Variants of a minibinder against a type I restriction enzyme R protein N-terminal domain

The surface covered by the binder was a mostly helical face of the target, together with neighbouring loops, and it mixed hydrophobic, polar and charged side chains. The target was a bacterial type I restriction enzyme R protein N-terminal domain-containing protein, and the binder was an 80-residue minibinder. All structures and effects on binding described here were computed, not measured.

Target sequence: MANNVKKEFELYEPMRLWLQQYLEDKYKNATVITVDSHARTLDLFLEQYDVIDYYPQTIGLDIQIDVLGIVKKNGKPQIFFIEAKKTQLNLHDLGQLWAYCKLCDPMEAFLLSSAGLGSLNKIMNNLHRTDLLEFGDGKKIKKMQIGKWDVGKNSIDYHSLVPKM

Starting binder sequence: VSDEEVERRLAELRAKGAELTADLLAAIAADDAELRREHRHHHHDRRRYERKRRPFAELKREFERGLSELVGSVRYRRRR

This is the structural model for those sequences.
């Protein structure tokens, strides 16, 4: 299996395509937008797709999400994050996505690495700290998901995923 | 959204990050206490005990670095 990703940007389009299909399957009769968002700040994309009024807390934040999903149906549009790594995951990577989630409150967020969970595997499985994946404002607790990206299949390795889908 | 509000939210995020780090340290201590209790009753599994007890000091610093990089990026974009 070819797991040699030379540049992280090689992951963005396959992950975008996965996210597009995932959201279309999950949200029937909704408008699903996915975009490789790594090169510009989040607020610019939310403005481009006319959802910024629902996420004013994002204005002015200098953060770049690798892949952004937006689902429009009825009510508040939902946003979705993927952060991609070509190296084994660590707590620094989790802290970065955690901060994005706390600031922006997406519906779902994924931290995916072609090299796998790395040290996060120990934190989740040996120390049982899946609570580190939690975010949201108390009424609706959400969890980030971390996992291995299978480059050969262009899909999440679902056995690696924490928590499971 | 004003610059002051953004700075206030970033300060709040740092405070919450510090709380999470303290919770991680508490979890390590609790796991260590449980492993010590298990070790006293099942003394033959010392290698497992030592592996589980290894500290996360570097990993917790990496968590705080992730938050710090986010904050630094926000200020840089605003002024540049």
């Amino acid at each position: 299996m070819a797991n040699n990703v030379k540049k992280e940007f090689e992951l963005y389009e396959p992950m975008r395509l996965w996210l597009q299909q995932y959201l279309e399957d999950k949200y029937k009769n909704a408008t699903v937008i996915t975009v490789d968002s790594h090169a510009r700040t989040l607020d610019l994309f939310l403005e481009q797709y006319d959802v910024i009024d629902y996420y004013p807390q994002t204005i002015g934040l200098d953060i770049q999400i690798d892949v952004l999903g937006i689902v429009k149906k009825n009510g508040k549009p939902q946003i979705f994050f993927i952060e991609a790594k070509k190296t084994q995951l660590n707590l620094h990577d989790l802290g970065q996505l955690w901060a994005y989630c706390k600031l922006c409150d997406p519906m779902e967020a994924f931290l995916l690495s072609s090299a796998g969970l790395g040290s996060l595997n120990k934190i989740m499985n040996n120390l049982h700290r899946t609570d580190l994946l939690e975010f949201g404002d108390g009424k609706k607790i959400k969890k980030m998901q971390i996992g291995k990206w299978d480059v050969g299949k262009n899909s999440i390795d679902y056995h690696s995923l924490v928590p499971k889908m | 959204v004003s610059d002051e509000e953004v700075e206030r939210r970033l300060a709040e995020l740092r405070a919450k990050g510090a709380e999470l780090t303290a919770d991680l340290l508490a979890a390590i201590a609790a796991d260590d206490a449980e492993l010590r209790r298990e070790h006293r009753h099942h003394h033959h599994d010392r290698r497992r005990y030592e592996r589980k007890r290894r500290p996360f000091a570097e990993l917790k610093r990496e968590f705080e670095r992730g938050l710090s990089e986010l904050v630094g990026s926000v200020r840089y974009r605003r002024r540049r």

Each mutant was made from, and compared with, the best design up to that point, called the reference. Residues belong to the binder unless assigned to the target.

The first mutant, L67F+L70G, changed two leucines in helix 2. Their contacts were unknown, because the starting design could not be placed reliably on the target. Carrying both edits, the binder was greatly improved in predicted binding and became the reference. F67 lay against target L91, L94, G95 and W98, while G70 just grazed target H92, G95 and Q96. The ring probably filled a hydrophobic patch while glycine let the helices approach closely, although neither edit was tested alone.

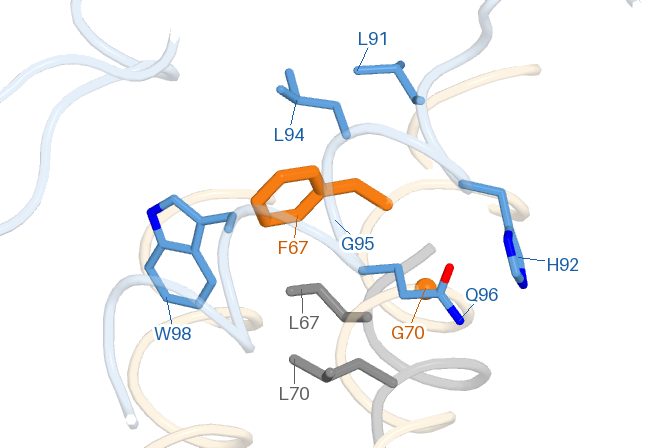
L67F+L70G near target L91, H92, L94, G95, Q96 and W98, with the old binder laid onto the new pose, old side chains in gray, new ones in orange and target residues in blue. In every panel, a dashed line is a polar contact in that particular model; the text counts only contacts that most of the models share.

F67Y+V71R altered that ring and, one turn along, a valine that rested on target G95 and W98. Once these edits were made, the binder was expected to grip far more loosely than the reference. It no longer had a dependable pose. Burying a hydroxyl or a charge in this nonpolar patch would be costly, so either edit could have been responsible.

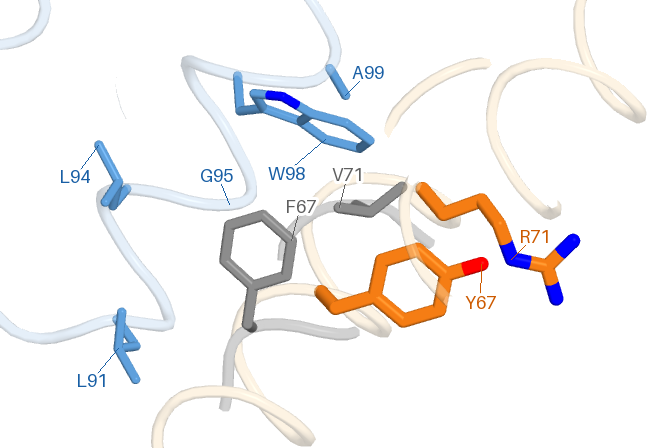
F67Y+V71R with target L91, L94, G95, W98 and A99.

G66D replaced a helix 2 glycine that lightly brushed target L91 and H92. With it in place, the binder was predicted to bind about as well as the reference, and the edit was not kept. D66 made fuller contact with the same residues, which suggested room for a small side chain but little reward for supplying one.

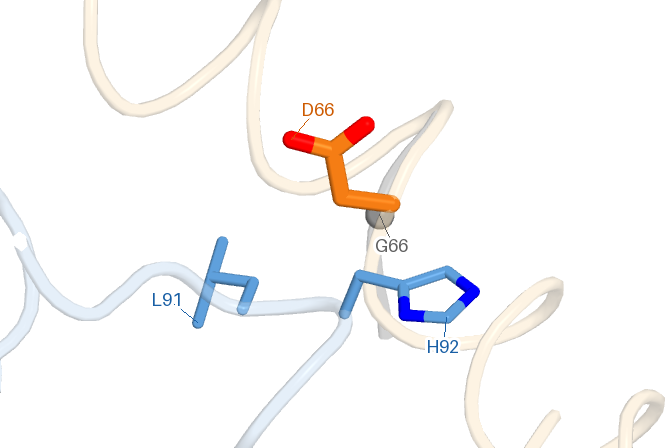
G66D beside target L91 and H92.

G70N+Y76I changed the glycine facing target H92, G95 and Q96, and a loop tyrosine that lay on target G60. The pair left the modelled hold far looser than that of the reference. N70 hydrogen-bonded to the backbone of target H92 and pressed against target H92 and Q96, while I76 only skimmed target G60 and D62. Nearby, S73 lost its hydrogen bond to target Q96, and V74 came away from target A99 and Y100. Asparagine may have wedged the helices apart, though losing the tyrosine could also have mattered.

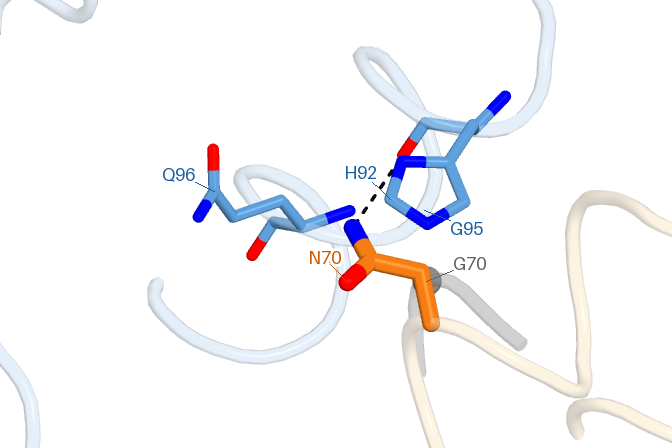
G70N with target H92, G95 and Q96.

L10S replaced a helix 1 leucine that packed against target L103. Where this edit was made, predicted affinity slipped. S10 kept no lasting contact with the target, and V74 lost touch with target I63. A short polar side chain presumably could not cover the target leucine as a hydrophobic one had.

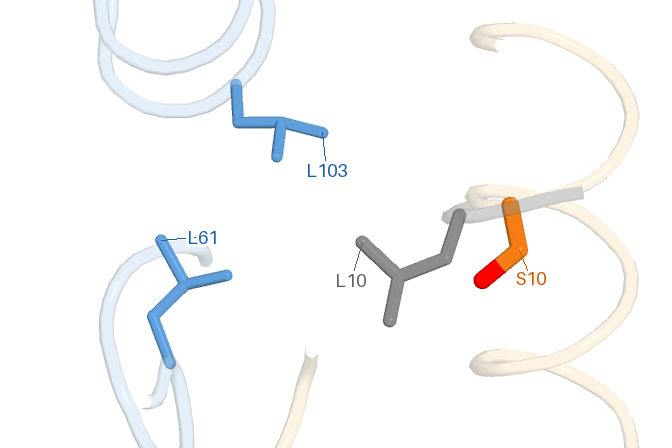
L10S near target L61 and L103.

L24F+G66D combined an edit to a helix 1 leucine, which touched target R129 and L132, with the earlier edit to the glycine near target L91 and H92. Carrying these, the binder was essentially unchanged in computed binding, and the reference stayed. F24 kept the leucine's partners, and D66 again met target L91 and H92. R77 reached target T41, but R9 lost its hydrogen bonds to the backbone of target Q57 and L103, and L10 left target L103. Both edits appeared tolerated, although the contacts did not explain why those losses cost so little.

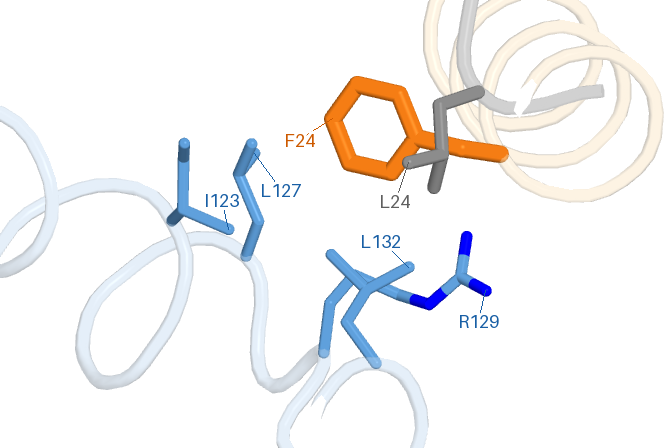
L24F among target I123, L127, R129 and L132.

E62Y+G66H changed the same glycine and a helix 2 glutamate that lay against target L91, hydrogen-bonding to its backbone and to target S119. Once both were made, the predicted grip was much looser than the reference's. Y62 found no stable partner, whereas H66 sat against target L91 and H92. R77 gained target T41, and L10 lost target L103. Loss of the glutamate's hydrogen bonds was the likelier cause, since position 66 had accepted aspartate, but the bulkier histidine was not tested alone.

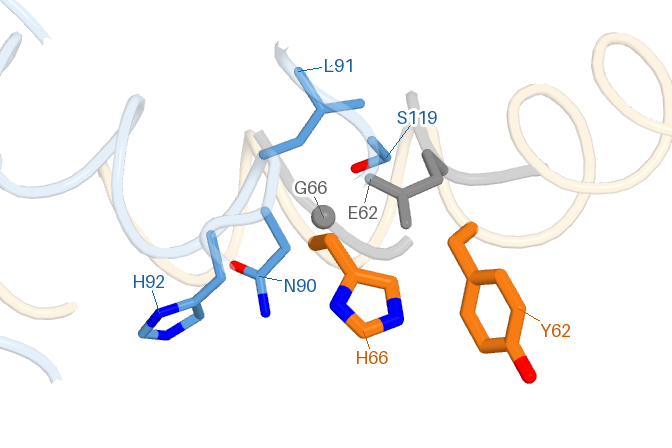
E62Y+G66H with target N90, L91, H92 and S119.

V71L lengthened the valine lying on target G95 and W98. With leucine in place, the binder was modelled as binding worse than the reference. L71 retained target W98 but not G95, and R9 lost its hydrogen bond to the backbone of target Q57. Hydrophobicity alone was apparently not enough, and the compact valine seemed to fit the target helix better.

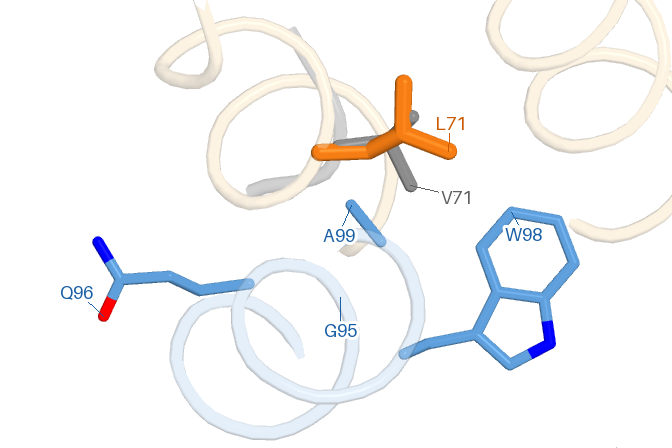
V71L beside target G95, Q96, W98 and A99.

K16T shortened a helix 1 lysine that leaned on target W98. It left the predicted hold about as it was and was not carried forward. T16 still touched the tryptophan, although L24 lost target L132. The contact at position 16 seemed to need neither a positive charge nor a long side chain.

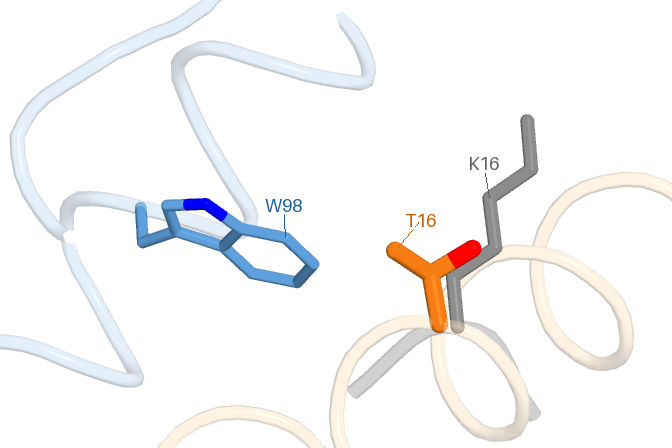
K16T next to target W98.

F56Y+F63A changed two helix 2 phenylalanines, which contacted target L127 and L91 respectively. Where these edits were made, computed affinity climbed sharply, and the mutant became the reference. Y56 had no persistent target contact, and A63 scarcely reached target L91. However, L24 shifted from target L132 to L91, and F67 added target L132. Removing a bulky ring may have let the neighbouring side chains settle more snugly, but the contributions of the two edits could not be separated.

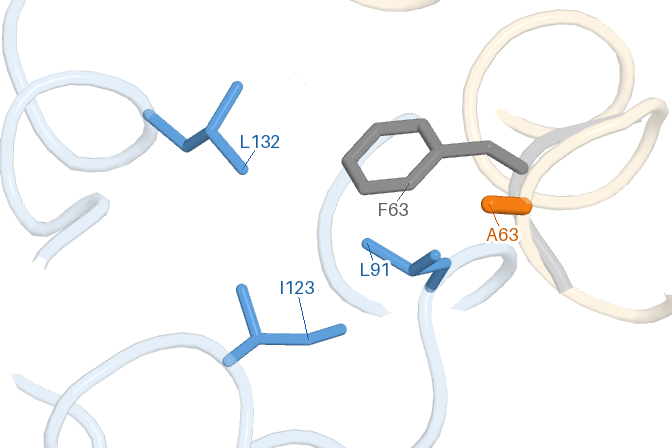
F63A with target L91, I123 and L132.

L13I+V71R altered a helix 1 leucine nestled among target W98, A99, K102 and L103, along with the valine on target G95 and W98. Carrying this pair, the binder was severely impaired in predicted binding relative to the new reference. I13 lost target A99, and R71 made no steady contact. L24 also left target R129, and S73 lost its bond to target Q96. A new salt bridge from R75 to target D62 did not compensate, nor did R9 and V74 packing against target L103. Both mutants containing V71R had fared badly, suggesting that a long charged side chain did not suit this hydrophobic site.

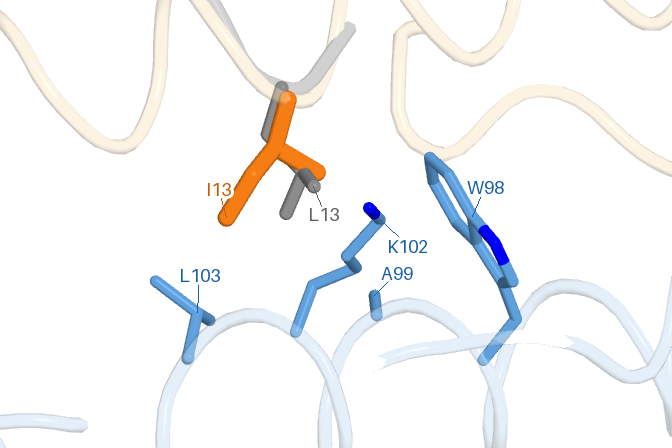
L13I among target W98, A99, K102 and L103.

G70S+R75H changed the glycine close to target H92, G95 and Q96, and a loop arginine whose backbone hydrogen-bonded to that of target D62. Once they were made, the binder was expected to grip more loosely than the reference. H75 kept the backbone bond. S70 packed against the glycine's neighbours and hydrogen-bonded to the target backbone at H92 and Q96. Elsewhere, R9 and V74 gained packing and D23 traded its backbone hydrogen bond to target R129 for a salt bridge, but L24 lost target R129 and F67 lost target L132. Even a small side chain at position 70 may have shifted the binder, costing more than the new bonds returned.

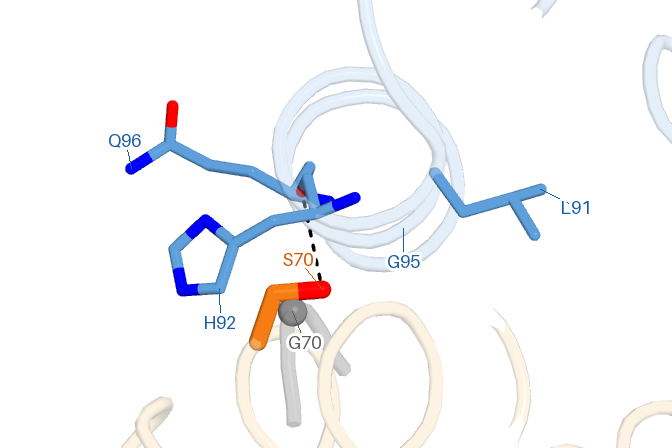
G70S with target L91, H92, G95 and Q96.

L13Y+V71L enlarged both the leucine on target W98, A99, K102 and L103 and the valine on target G95 and W98. With these in place, the prediction was for weaker binding than the reference. Y13 lost target A99, L71 again lost target G95, and F67 parted from target L132. V71L had been unfavorable alone and might account for the decline, so the tyrosine's effect remained uncertain.

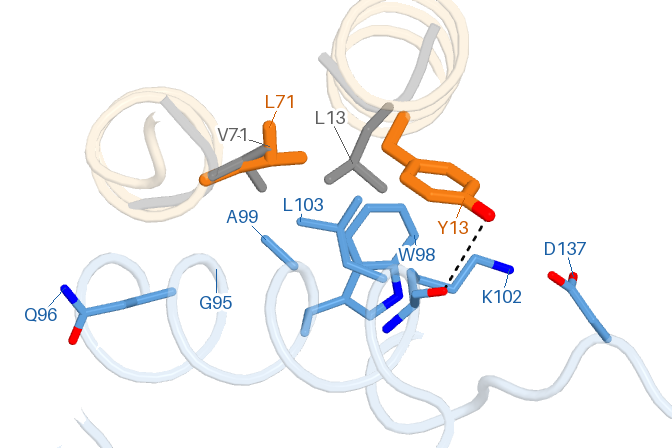
L13Y+V71L near target G95, W98, A99, K102 and L103.

R9A+A63I changed two residues with only glancing contacts in the reference, R9 of helix 1 near target Q57 and L103, and A63 near target L91. The edits left the computed hold far looser. A9 made no regular contact, while I63 packed against target L91. D23 lost its backbone hydrogen bond to target R129, and D31 lost target L127. Renewed bulk at position 63 may have displaced helix 1, consistent with the gain when phenylalanine was removed there, but losing the arginine could also have contributed.

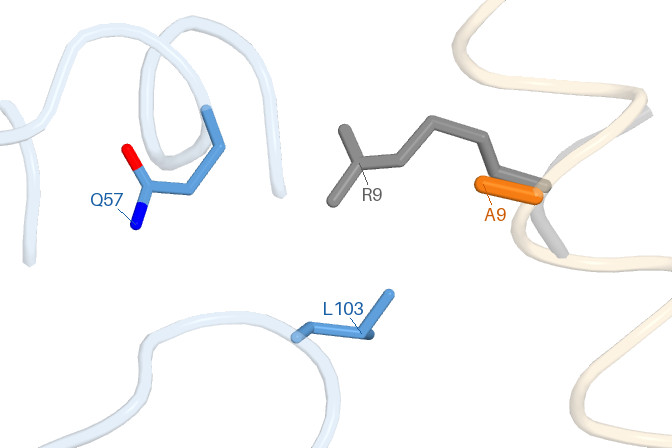
R9A beside target Q57 and L103.

P55E replaced a helix 2 proline that only just reached target K122. Where this edit was made, predicted affinity climbed, and the mutant became the reference. E55 packed against the lysine. A negative charge near that positive side chain probably helped, although no salt bridge was seen, and glutamate may also have suited the helix better than proline.

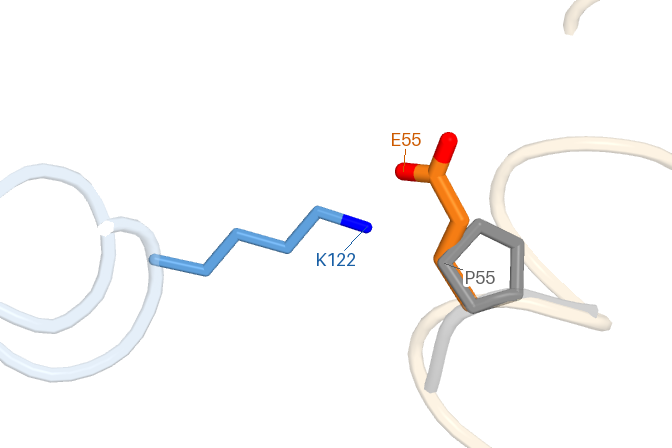
P55E next to target K122.

A27D+E62F changed a helix 1 alanine at the fringe of target L127 and R129, and the glutamate that contacted target N90 and L91 and hydrogen-bonded to target S119 and the backbone of target L91. Carrying both, the binder was impaired in modelled binding relative to the reference. D27 formed a salt bridge with target R129, while F62 merely rested on target S119. As with tyrosine, a ring at position 62 failed to reproduce the glutamate's hydrogen bonds, a loss that probably outweighed the new charge pair.

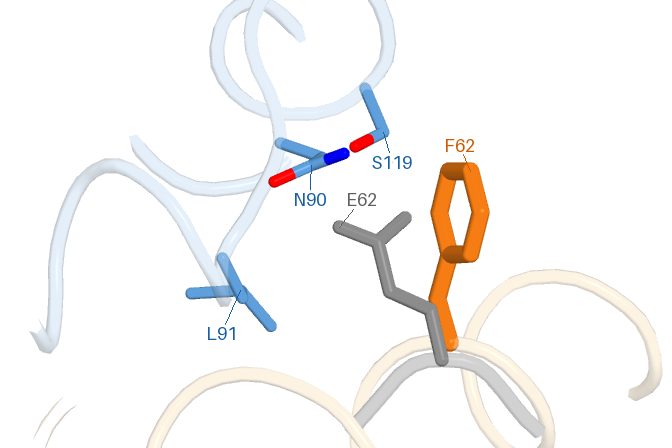
E62F with target N90, L91 and S119.

L13F+E55Q altered the leucine among target W98, A99, K102 and L103, and the glutamate on target K122. Once these edits were made, the predicted grip was far looser than the reference's. Both new residues kept the same partners, but R9 lost a hydrogen bond to the backbone of target L103, and L59 lost target K122. The contacts did not readily explain so large a drop. Crowding by the ring and removal of the charge beside the lysine were both possible causes.

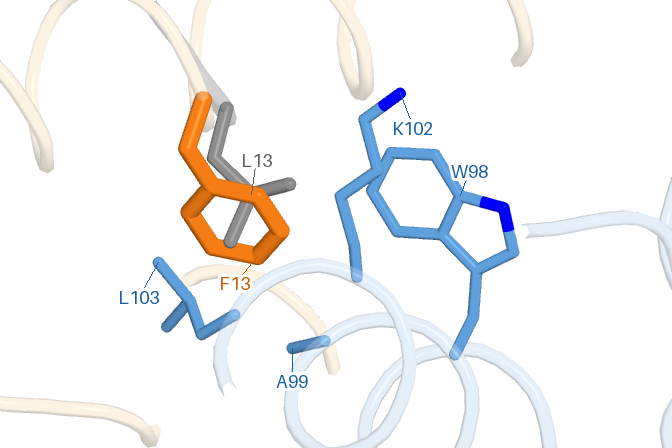
L13F among target W98, A99, K102 and L103.

G17W+R75N changed a helix 1 glycine that skimmed target W98, and the loop arginine paired through its backbone with target D62. With both in place, the binder was computed to bind far worse than the reference. N75 preserved the backbone bond. W17 spread over target L91, L94, G95, W98 and L132, while F67 lost target L94 and G95. The backbone hydrogen bond to target R129 passed from D23 to L20, L24 reached target I123, and E55 formed a salt bridge with target K122. Despite these additions, tryptophan probably disturbed the fit by competing for the patch that F67 already occupied.

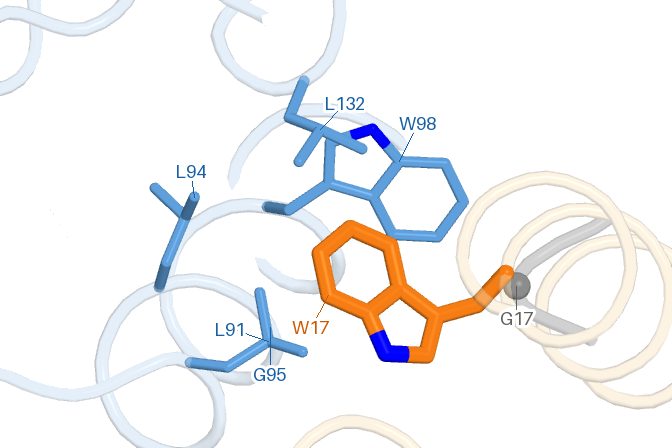
G17W with target L91, L94, G95, W98 and L132.

The best design overall was the starting binder with P55E+F56Y+F63A+L67F+L70G. It had a confidently modelled interface and was predicted to bind far better than the start.

Final binder sequence: VSDEEVERRLAELRAKGAELTADLLAAIAADDAELRREHRHHHHDRRRYERKRREYAELKREAERGFSEGVGSVRYRRRR

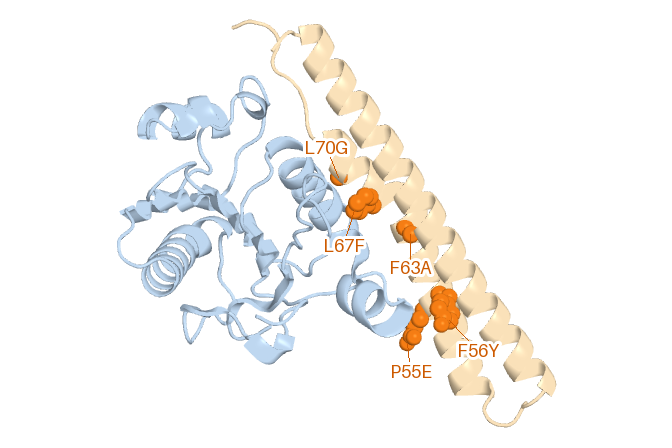
The whole final complex, with the target in pale blue, the binder in pale orange and the side chains that differ from the start as orange spheres.

Taken together, the predictions favored a closely fitted hydrophobic cover over the target helix running from L91 to L103. The binder supplied it with a phenylalanine ring at 67, a compact valine at 71 and leucines at 10 and 13, while L20 and L24 extended it toward target L132 and R129. The better designs also kept glycine at 70 and alanine at 63, apparently to allow a close approach. The evidence for positions 13, 63, 67 and 70 came only from paired edits.

Around that core, the predictions favored glutamate at 62, hydrogen-bonded to target S119 and the backbone of target L91, and glutamate at 55 beside target K122. In the final model, S73 also bonded to target Q96, R75 and R77 paired through their backbones with target D62 and G60, and R77 formed a salt bridge with target D43. K16T, L24F and G66D were tolerated without benefit. The changes to avoid, judging by the poorer mutants, were a small polar residue at 10, longer or charged residues at 71, rings at 62, and added bulk at 17, 63 or 70, where new contacts came with the loss of existing ones.